The target, a pentapeptide repeat-containing protein from an unclassified Streptomyces: MVEVVGSRACPADLVPAASDTVNFRSAVFHDRVRFRGRQLDVDLIDFGNAVFSGGTVDFRNAVFSDGTLVDFSGAVFSGATVNFSRAVFSDARVDFSGRELSGRCSAAVFSGGRVDFSGVVFSDGTVNFNSVVFSGGIVDFAGASGSAPAGLVSLGTSSTALPNGLLLPSAWRQEGT

The starting design, a 65-residue minibinder: MSRRFRLRPKPEARDDFGKVSFPDGIIISSNPDDEDASVMTEEELEEFFERNPWIKEQYEAIEVQ

Folding the sequences together gives this model.
């Protein structure tokens, strides 16, 4: 049983990993990252407080197993090209919000670079973008489908203009129907 | 005289992390000639793999001169 760390301060230090955890907490990625493991058989992939400062991060066609947790709490995307196109999340849970998996961490920040979600089909409750900051770069959901992840519905239906560079499918942007 | 090592991806590795800095100051690189990549003693390498077992599965140590 995996216990969620509750109201504790957001961990910033390296945590010794069990063999079923991929631990990049607070790591800085300087160039190309490619996950070729089509079926990662791990409990947790931890990118909490990680920095993606440039280069290319390639998750294209990645398949995350049912029950895998992916933590992007406090992650900063400040110049990288990140490609999630046609990734399959199934019943994996992906948290950018900082509140679901790591307790009281900050939300992720997209402040530069480009993130592509084309071809991804989002299911209710599998990916959480609540409180995420979109302050620069391009984050492109226009080619995605399914239900809008948590946190993006209010942006898509608000009378407030979308953050620059945040691209949503038209279905997520309409009031009502 | 301690033996010294850098890490490189195994030939069969599925993942490639490029150049990554860990918060303890360790830097690993997919390019074994990268001068920024950390050089570790055997003891330091064992401690790093203990903290990062999934890297141990996909990376191998090469001795440096």
């Amino acid at each position: 049983m995996v216990e969620v760390v509750g109201s504790r301060a957001c961990p910033a230090d390296l945590v010794p990993a069990a063999s079923d955890t991929v631990n990049f907490r607070s790591a800085v990625f300087h160039d190309r990252v490619r996950f070729r493991g089509r079926q990662l058989d791990v409990d947790l992939i931890d990118f909490g407080n990680a920095v993606f400062s440039g280069g290319t991060v390639d998750f294209r066609n990645a398949v995350f197993s049912d029950g895998t947790l992916v933590d992007f709490s406090g992650a900063v995307f400040s110049g990288a090209t990140v490609n999630f196109s046609r990734a399959v999340f199934s019943d994996a849970r992906v948290d950018f919000s900082g509140r679901e998996l790591s307790g009281r961490c900050s939300a992720a920040v997209f402040s530069g670079g480009r993130v592509d979600f084309s071809g991804v089909v989002f299911s209710d409750g599998t990916v959480n973008f609540n409180s995420v900051v979109f302050s620069g770069g391009i984050v492109d959901f226009a080619g995605a489908s399914g239900s809008a992840p948590a946190g993006l519905v209010s942006l898509g239906t608000s009378s407030t203009a979308l953050p620059n560079g945040l691209l949503l499918p038209s279905a997520w942007r309409q009031e009502g129907t | 005289m301690s033996r010294r090592f850098r890490l490189r991806p195994k030939p069969e590795a599925r993942d490639d992390f490029g150049k990554v800095s860990f918060p303890d100051g360790i830097i690993i690189s997919s390019n074994p000639d990268d001068e920024d990549a950390s050089v570790m003693t055997e003891e330091e390498l064992e401690e790093f793999f203990e903290r990062n077992p999934w890297i141990k599965e996909q990376y191998e140590a090469i001795e440096v001169q």

The site lay along strands and loops near the target's N-terminus. It offered hydrophobic side chains, including F24, F29, V33, F35 and L40, alongside H30 and the positively charged R32, R34, R36 and R38. In the starting design, binder residues D16, G18, K19 and S21 formed backbone hydrogen bonds with target R34, R32, H30 and V28, respectively, while binder F17, F22 and W54 gathered around target F24.

All structures and binding effects described here came from a prediction model, not from experiments. Each candidate was built from, and compared with, the best design so far, called the reference.

## Candidate 1: R14A and S30D

Both mutations fell in binder loops. R14 had a backbone-mediated hydrogen bond with target R36, and S30 had no lasting target contact. Computationally, the binder carrying R14A and S30D bound more favorably than the starting design, and it became the reference.

D30 formed a salt bridge with target R32, A14 hydrogen-bonded with target R34 instead of R36, and binder F17 reached target V33. Removing a positive charge and adding a negative one probably suited this arginine-rich surface, although the two contributions could not be separated.

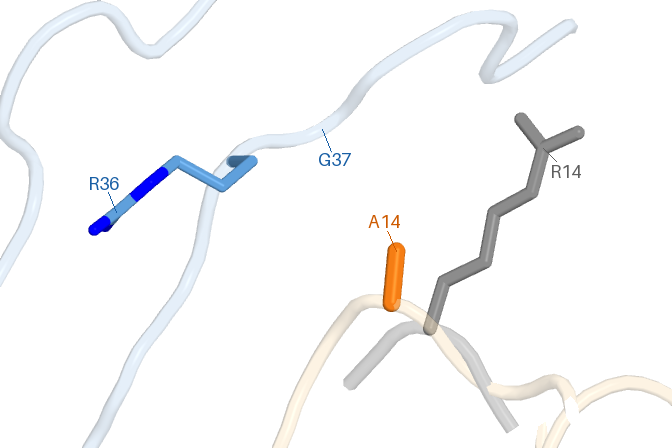
R14A near target R36 and G37, with the old side chain in gray, the new one in orange and target residues in blue. Only one of the repeated predictions is pictured each time, with dashes for its possible hydrogen bonds; the description keeps to bonds found in a majority of the models.

## Candidate 2: F22L and P53A

The binder's strand residue F22 rested against target F24, and its helix residue P53 grazed target S19. Together, F22L and P53A were predicted to disfavor binding, so the reference stood.

L22 still met target F24 and A53 settled against S19, but binder R51 lost its hydrogen bond with target N23, and binder W54 left target L40. The smaller leucine or the loss of proline's rigidity may have loosened the neighboring packing.

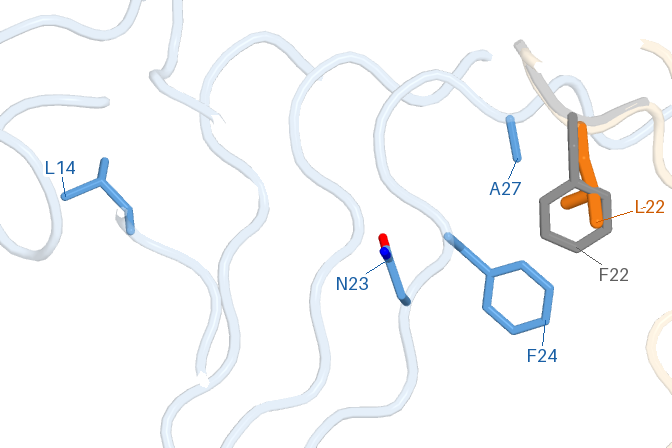
F22L among target L14, N23, F24 and A27.

## Candidate 3: G18S and P23I

In the binder's loops, G18 lightly brushed target D31 and R32, while P23 lay against target S26. In this model, G18S with P23I appeared to leave the binder far worse at binding, and neither was kept.

The candidate could not be placed reliably on the target. Glycine and proline both have unusual backbone preferences, so either replacement might have disturbed the strand between them.

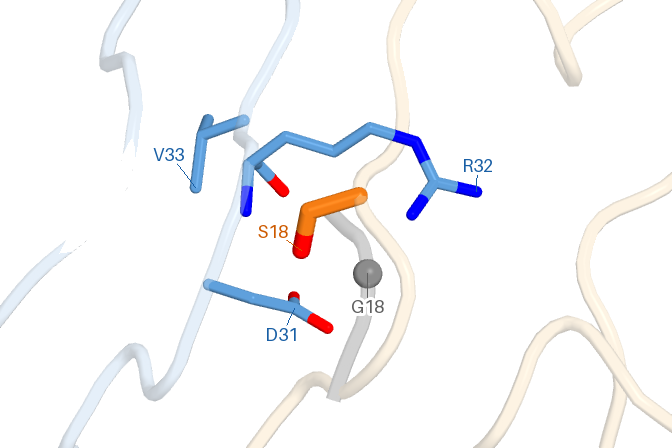
G18S overlaid on the reference pose, beside target D31, R32 and V33.

## Candidate 4: K19I and N52A

Binder K19, in a strand, paired with target H30, lay against it and hydrogen-bonded with D31. The binder's loop residue N52 touched target N23 and hydrogen-bonded to its backbone. The binder carrying K19I and N52A was computed to bind much less favorably than the reference and was dropped.

I19 held on to target H30 but lost D31, and A52 scarcely reached N23. Farther away, binder D15 left target F35. Losing the polar contacts may have shifted the wider interface.

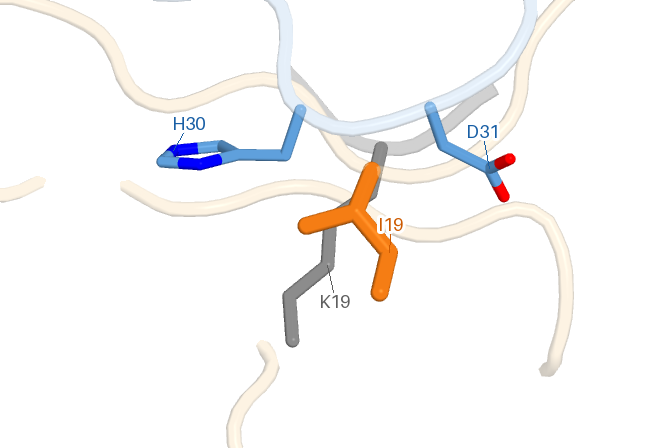
K19I beside target H30 and D31.

## Candidate 5: S21L and R51L

The binder's strand residue S21 paired with target V28 and both touched and hydrogen-bonded to H30. Binder R51, in a helix, had a backbone-mediated hydrogen bond with target N23. Within the binding region, S21L and R51L were predicted to strongly disfavor binding and were discarded.

Both backbone interactions survived, but L21 leaned on target V28 and gave up H30. Leucine lacks serine's hydroxyl, which plausibly explained part of the loss, though R51L could also have contributed.

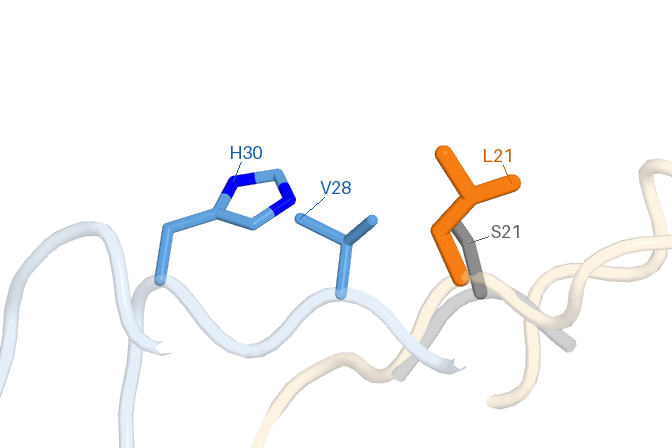
S21L with target V28 and H30.

## Candidate 6: V20A and S21Y

Binder V20 nestled against target F24 and F29, and its strand neighbor S21 engaged target V28 and H30. In the model, V20A with S21Y left the binder much worse at binding, and the reference was unchanged.

No dependable bound arrangement emerged. Alanine may have left the aromatic patch underfilled, while tyrosine may have been too bulky for serine's place.

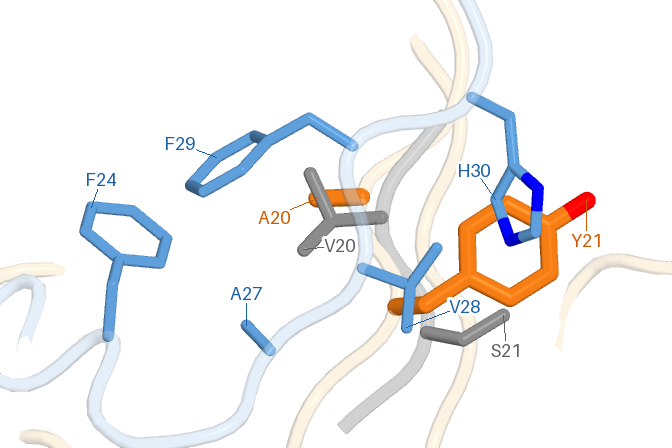
S21Y and V20A overlaid on the reference pose, near target F24, V28, F29 and H30.

## Candidate 7: I26S and D30T

The binder's strand residue I26 had no persistent target contact, while D30 formed the salt bridge with target R32. Computationally, the binder carrying I26S and D30T bound less favorably than the reference, and it was set aside.

T30 made a hydrogen bond with target R32 in place of the salt bridge, and binder S26 found no stable partner. The missing charge was a likely cause, although a polar residue at position 26 might also have unsettled the binder's fold.

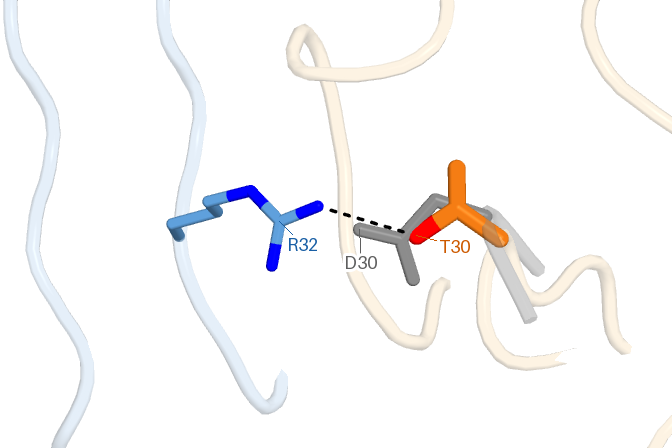
D30T next to target R32.

## Candidate 8: F17K and D24I

Binder F17, in a strand, sat among target F24, F29, V33 and F35, whereas the binder's loop residue D24 had no regular target partner. F17K with D24I was predicted to weigh heavily against binding, and the pair was not retained.

The model gave no trustworthy complex. Placing a charged lysine in a hydrophobic cluster was the likelier problem, since burying a charge means stripping away its water.

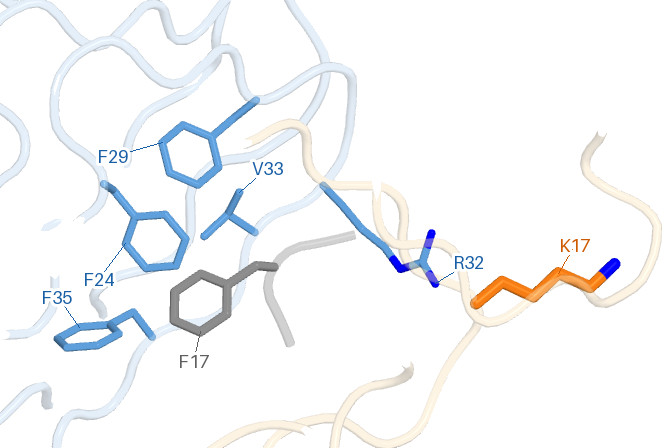
F17K overlaid on the reference pose, among target F24, F29, R32, V33 and F35.

## Candidate 9: F17E and V20E

Binder F17 and V20 both contacted target F24 and F29, with F17 also reaching V33 and F35. In this model, F17E and V20E appeared to make the binder far worse at binding, so the reference remained.

The binder's position was left uncertain. Despite the target's nearby arginines, these glutamates would have faced mainly nonpolar side chains, which probably could not compensate for burying them.

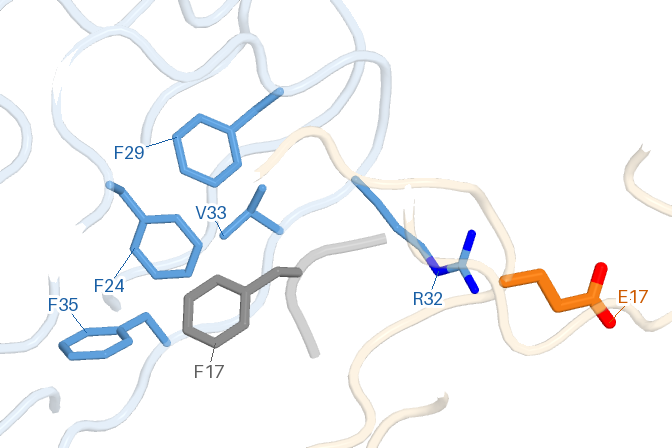
F17E overlaid on the reference pose, among target F24, F29, R32, V33 and F35.

## Candidate 10: D15M and I26V

The binder's strand residue D15 touched target F35 and hydrogen-bonded to the backbone of R36 and G37. Binder I26 had no lasting target contact. The binder carrying D15M and I26V was computed to bind more favorably and became the new reference, retaining R14A and S30D.

M15 lay against target F24, F35 and L40. Binder K10 and P11 gained backbone-mediated hydrogen bonds with target R36, as did binder E12 with target R38, although binder F17 lost target F35. Because V26 still had no stable target partner, methionine's wider hydrophobic reach was the likelier explanation, but it was not tested alone.

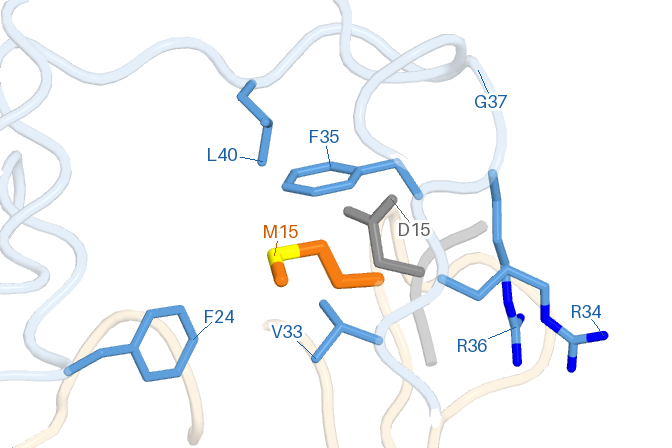
D15M near target F24, F35, R36, G37 and L40.

## Candidate 11: K19Y and P23W

Binder K19 paired with and rested on target H30, while binder P23 now touched target D13, L14 and S26. Within the binding region, K19Y and P23W were predicted to strongly disfavor binding, and both were dropped.

No reliable pose was found. The large rings may have crowded the interface, and, as in candidate 3, the loop may have needed proline's constrained shape.

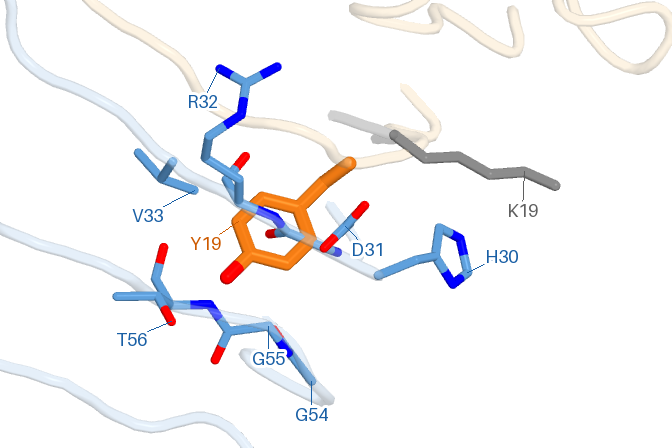
K19Y overlaid on the reference pose, near target H30 to V33 and G54 to T56.

## Candidate 12: F17I and G18S

Binder F17 contacted target F24, F29 and V33, and G18 paired with the backbone of target R32. Computationally, the binder carrying F17I and G18S bound comparably to the reference, which stayed in place.

I17 kept target F24 and F29, while S18 preserved the backbone pairing and added a hydrogen bond and packing with R32. Another hydrophobic residue thus seemed acceptable at position 17, though serine may have offset a loss. Serine's tolerance here also cast suspicion on P23I in candidate 3.

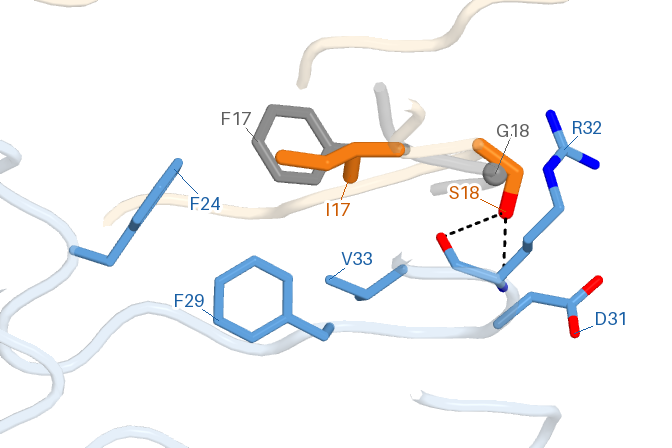
F17I and G18S with target F24, F29, D31, R32 and V33.

## Candidate 13: P9A and A13E

The binder's strand residue P9 only skimmed target R36, and its loop residue A13 skimmed R36 and R38. In the model, P9A with A13E left the binder much worse at binding, and neither was carried forward.

Neither new residue held a target contact, and the hydrogen bonds from binder residues 10 to 12 to target R36 and R38 disappeared. P9, A13 or both may have mattered by shaping the intervening loop.

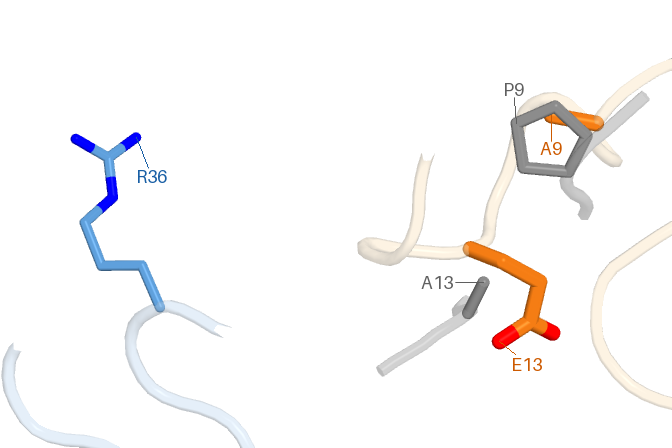
A13E and P9A near target R36.

## Candidate 14: F17H and S21M

Binder F17 lay against target F24, F29 and V33, while S21 hydrogen-bonded with target V28 and H30. F17H with S21M was predicted to impair binding severely, so the reference held.

H17 made only glancing contacts, with target D31, R32 and V33. M21 kept target V28 but lost H30, as did the backbone of binder K19. Histidine was probably too polar for the hydrophobic patch, and methionine could not replace serine's hydroxyl.

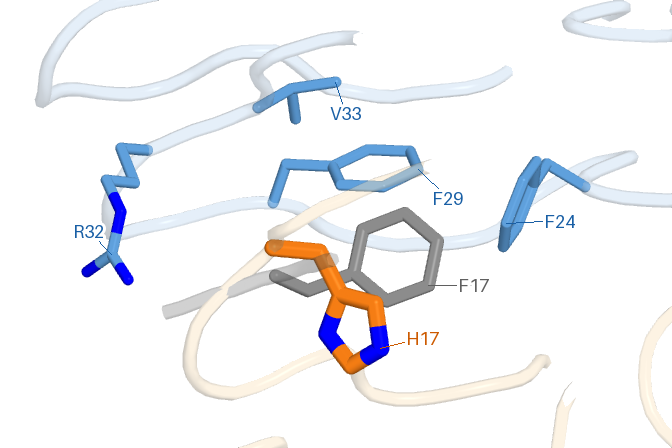
F17H with target F24, F29, R32 and V33.

## Candidate 15: M15L and V20T

Binder M15 touched target F24, F35 and L40, and V20 touched target F29. In this model, M15L and V20T appeared to leave the binder worse at binding, and they were not kept.

L15 exchanged target L40 for V33, T20 stayed on F29, and binder E12 lost its hydrogen bond with target R38. Leucine's shorter reach or threonine's hydroxyl on a nonpolar surface could have accounted for the decline.

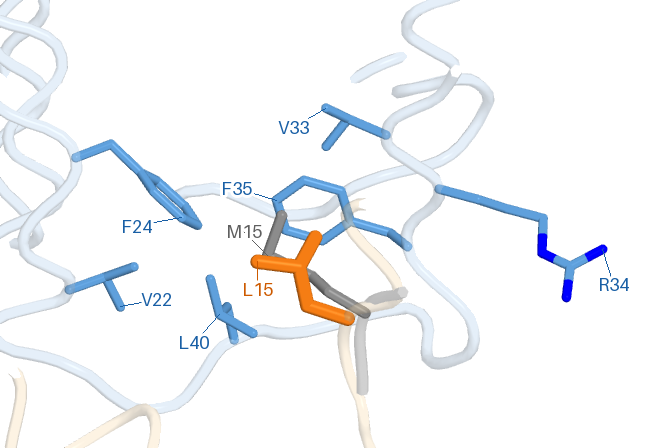
M15L among target F24, V33, F35 and L40.

## Candidate 16: E12P and R51L

Binder E12 had a backbone-mediated hydrogen bond with target R38, while binder R51 rested on target L14 and hydrogen-bonded with N23. The binder carrying E12P and R51L was computed to bind far less favorably than the reference and was discarded.

P12 hardly met target R38, binder K10 and P11 lost target R36, and L51 moved to target P16. Proline may have distorted the loop, but R51L had also featured in candidate 5 and remained a suspect.

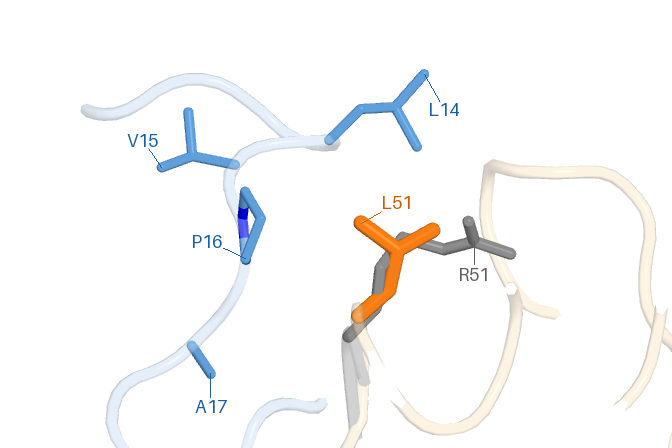
R51L beside target L14, V15, P16 and A17.

## Candidate 17: A14G and V20S

Binder A14 paired with the backbone of target R36, and V20 sat against target F29. Within the binding region, A14G and V20S were predicted to strongly disfavor binding, leaving the reference unchanged.

The model could not settle on a complex. Glycine may have made the loop too flexible, while serine removed hydrophobic bulk from position 20.

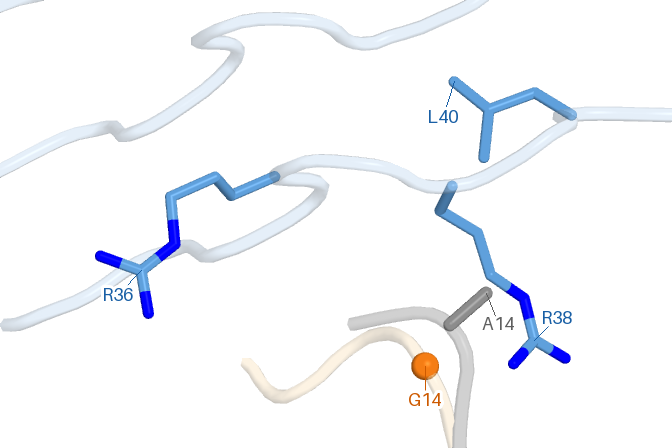
A14G overlaid on the reference pose, near target R36, R38 and L40.

## The final design and what the target wants

The best design was candidate 10, which carried R14A, D15M, I26V and S30D. It was predicted to bind far better than the start, with a confidently modelled interface.

Its sequence: MSRRFRLRPKPEAAMDFGKVSFPDGVIISDNPDDEDASVMTEEELEEFFERNPWIKEQYEAIEVQ

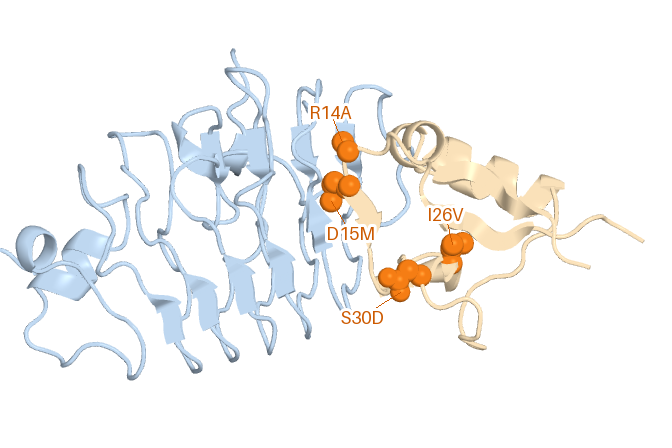
The whole final complex, with the target in pale blue, the binder in pale orange and side chains that differ from the start as orange spheres.

Because mutations came in pairs, preferences at single positions remained inferences. The predictions favored a binder whose residues 14 to 21 paired with the target's backbone from R36 to V28 while covering its hydrophobic patch. On the binder, that meant methionine at 15, phenylalanine at 17 (or isoleucine alongside S18) and valine at 20, supported by F22 and W54. They also favored a small hydrogen-bonding serine at 21 for target H30, and acidic residues at 16 and 30 facing the target's arginines.

The predictions argued against charged or polar side chains at binder positions 17 and 20, and against bulky ones at 21 and 23. They supported keeping binder K19, P23, R51 and N52, and avoiding changes that could reshape the final design's residues 9 to 14, which lay along target R36 and R38.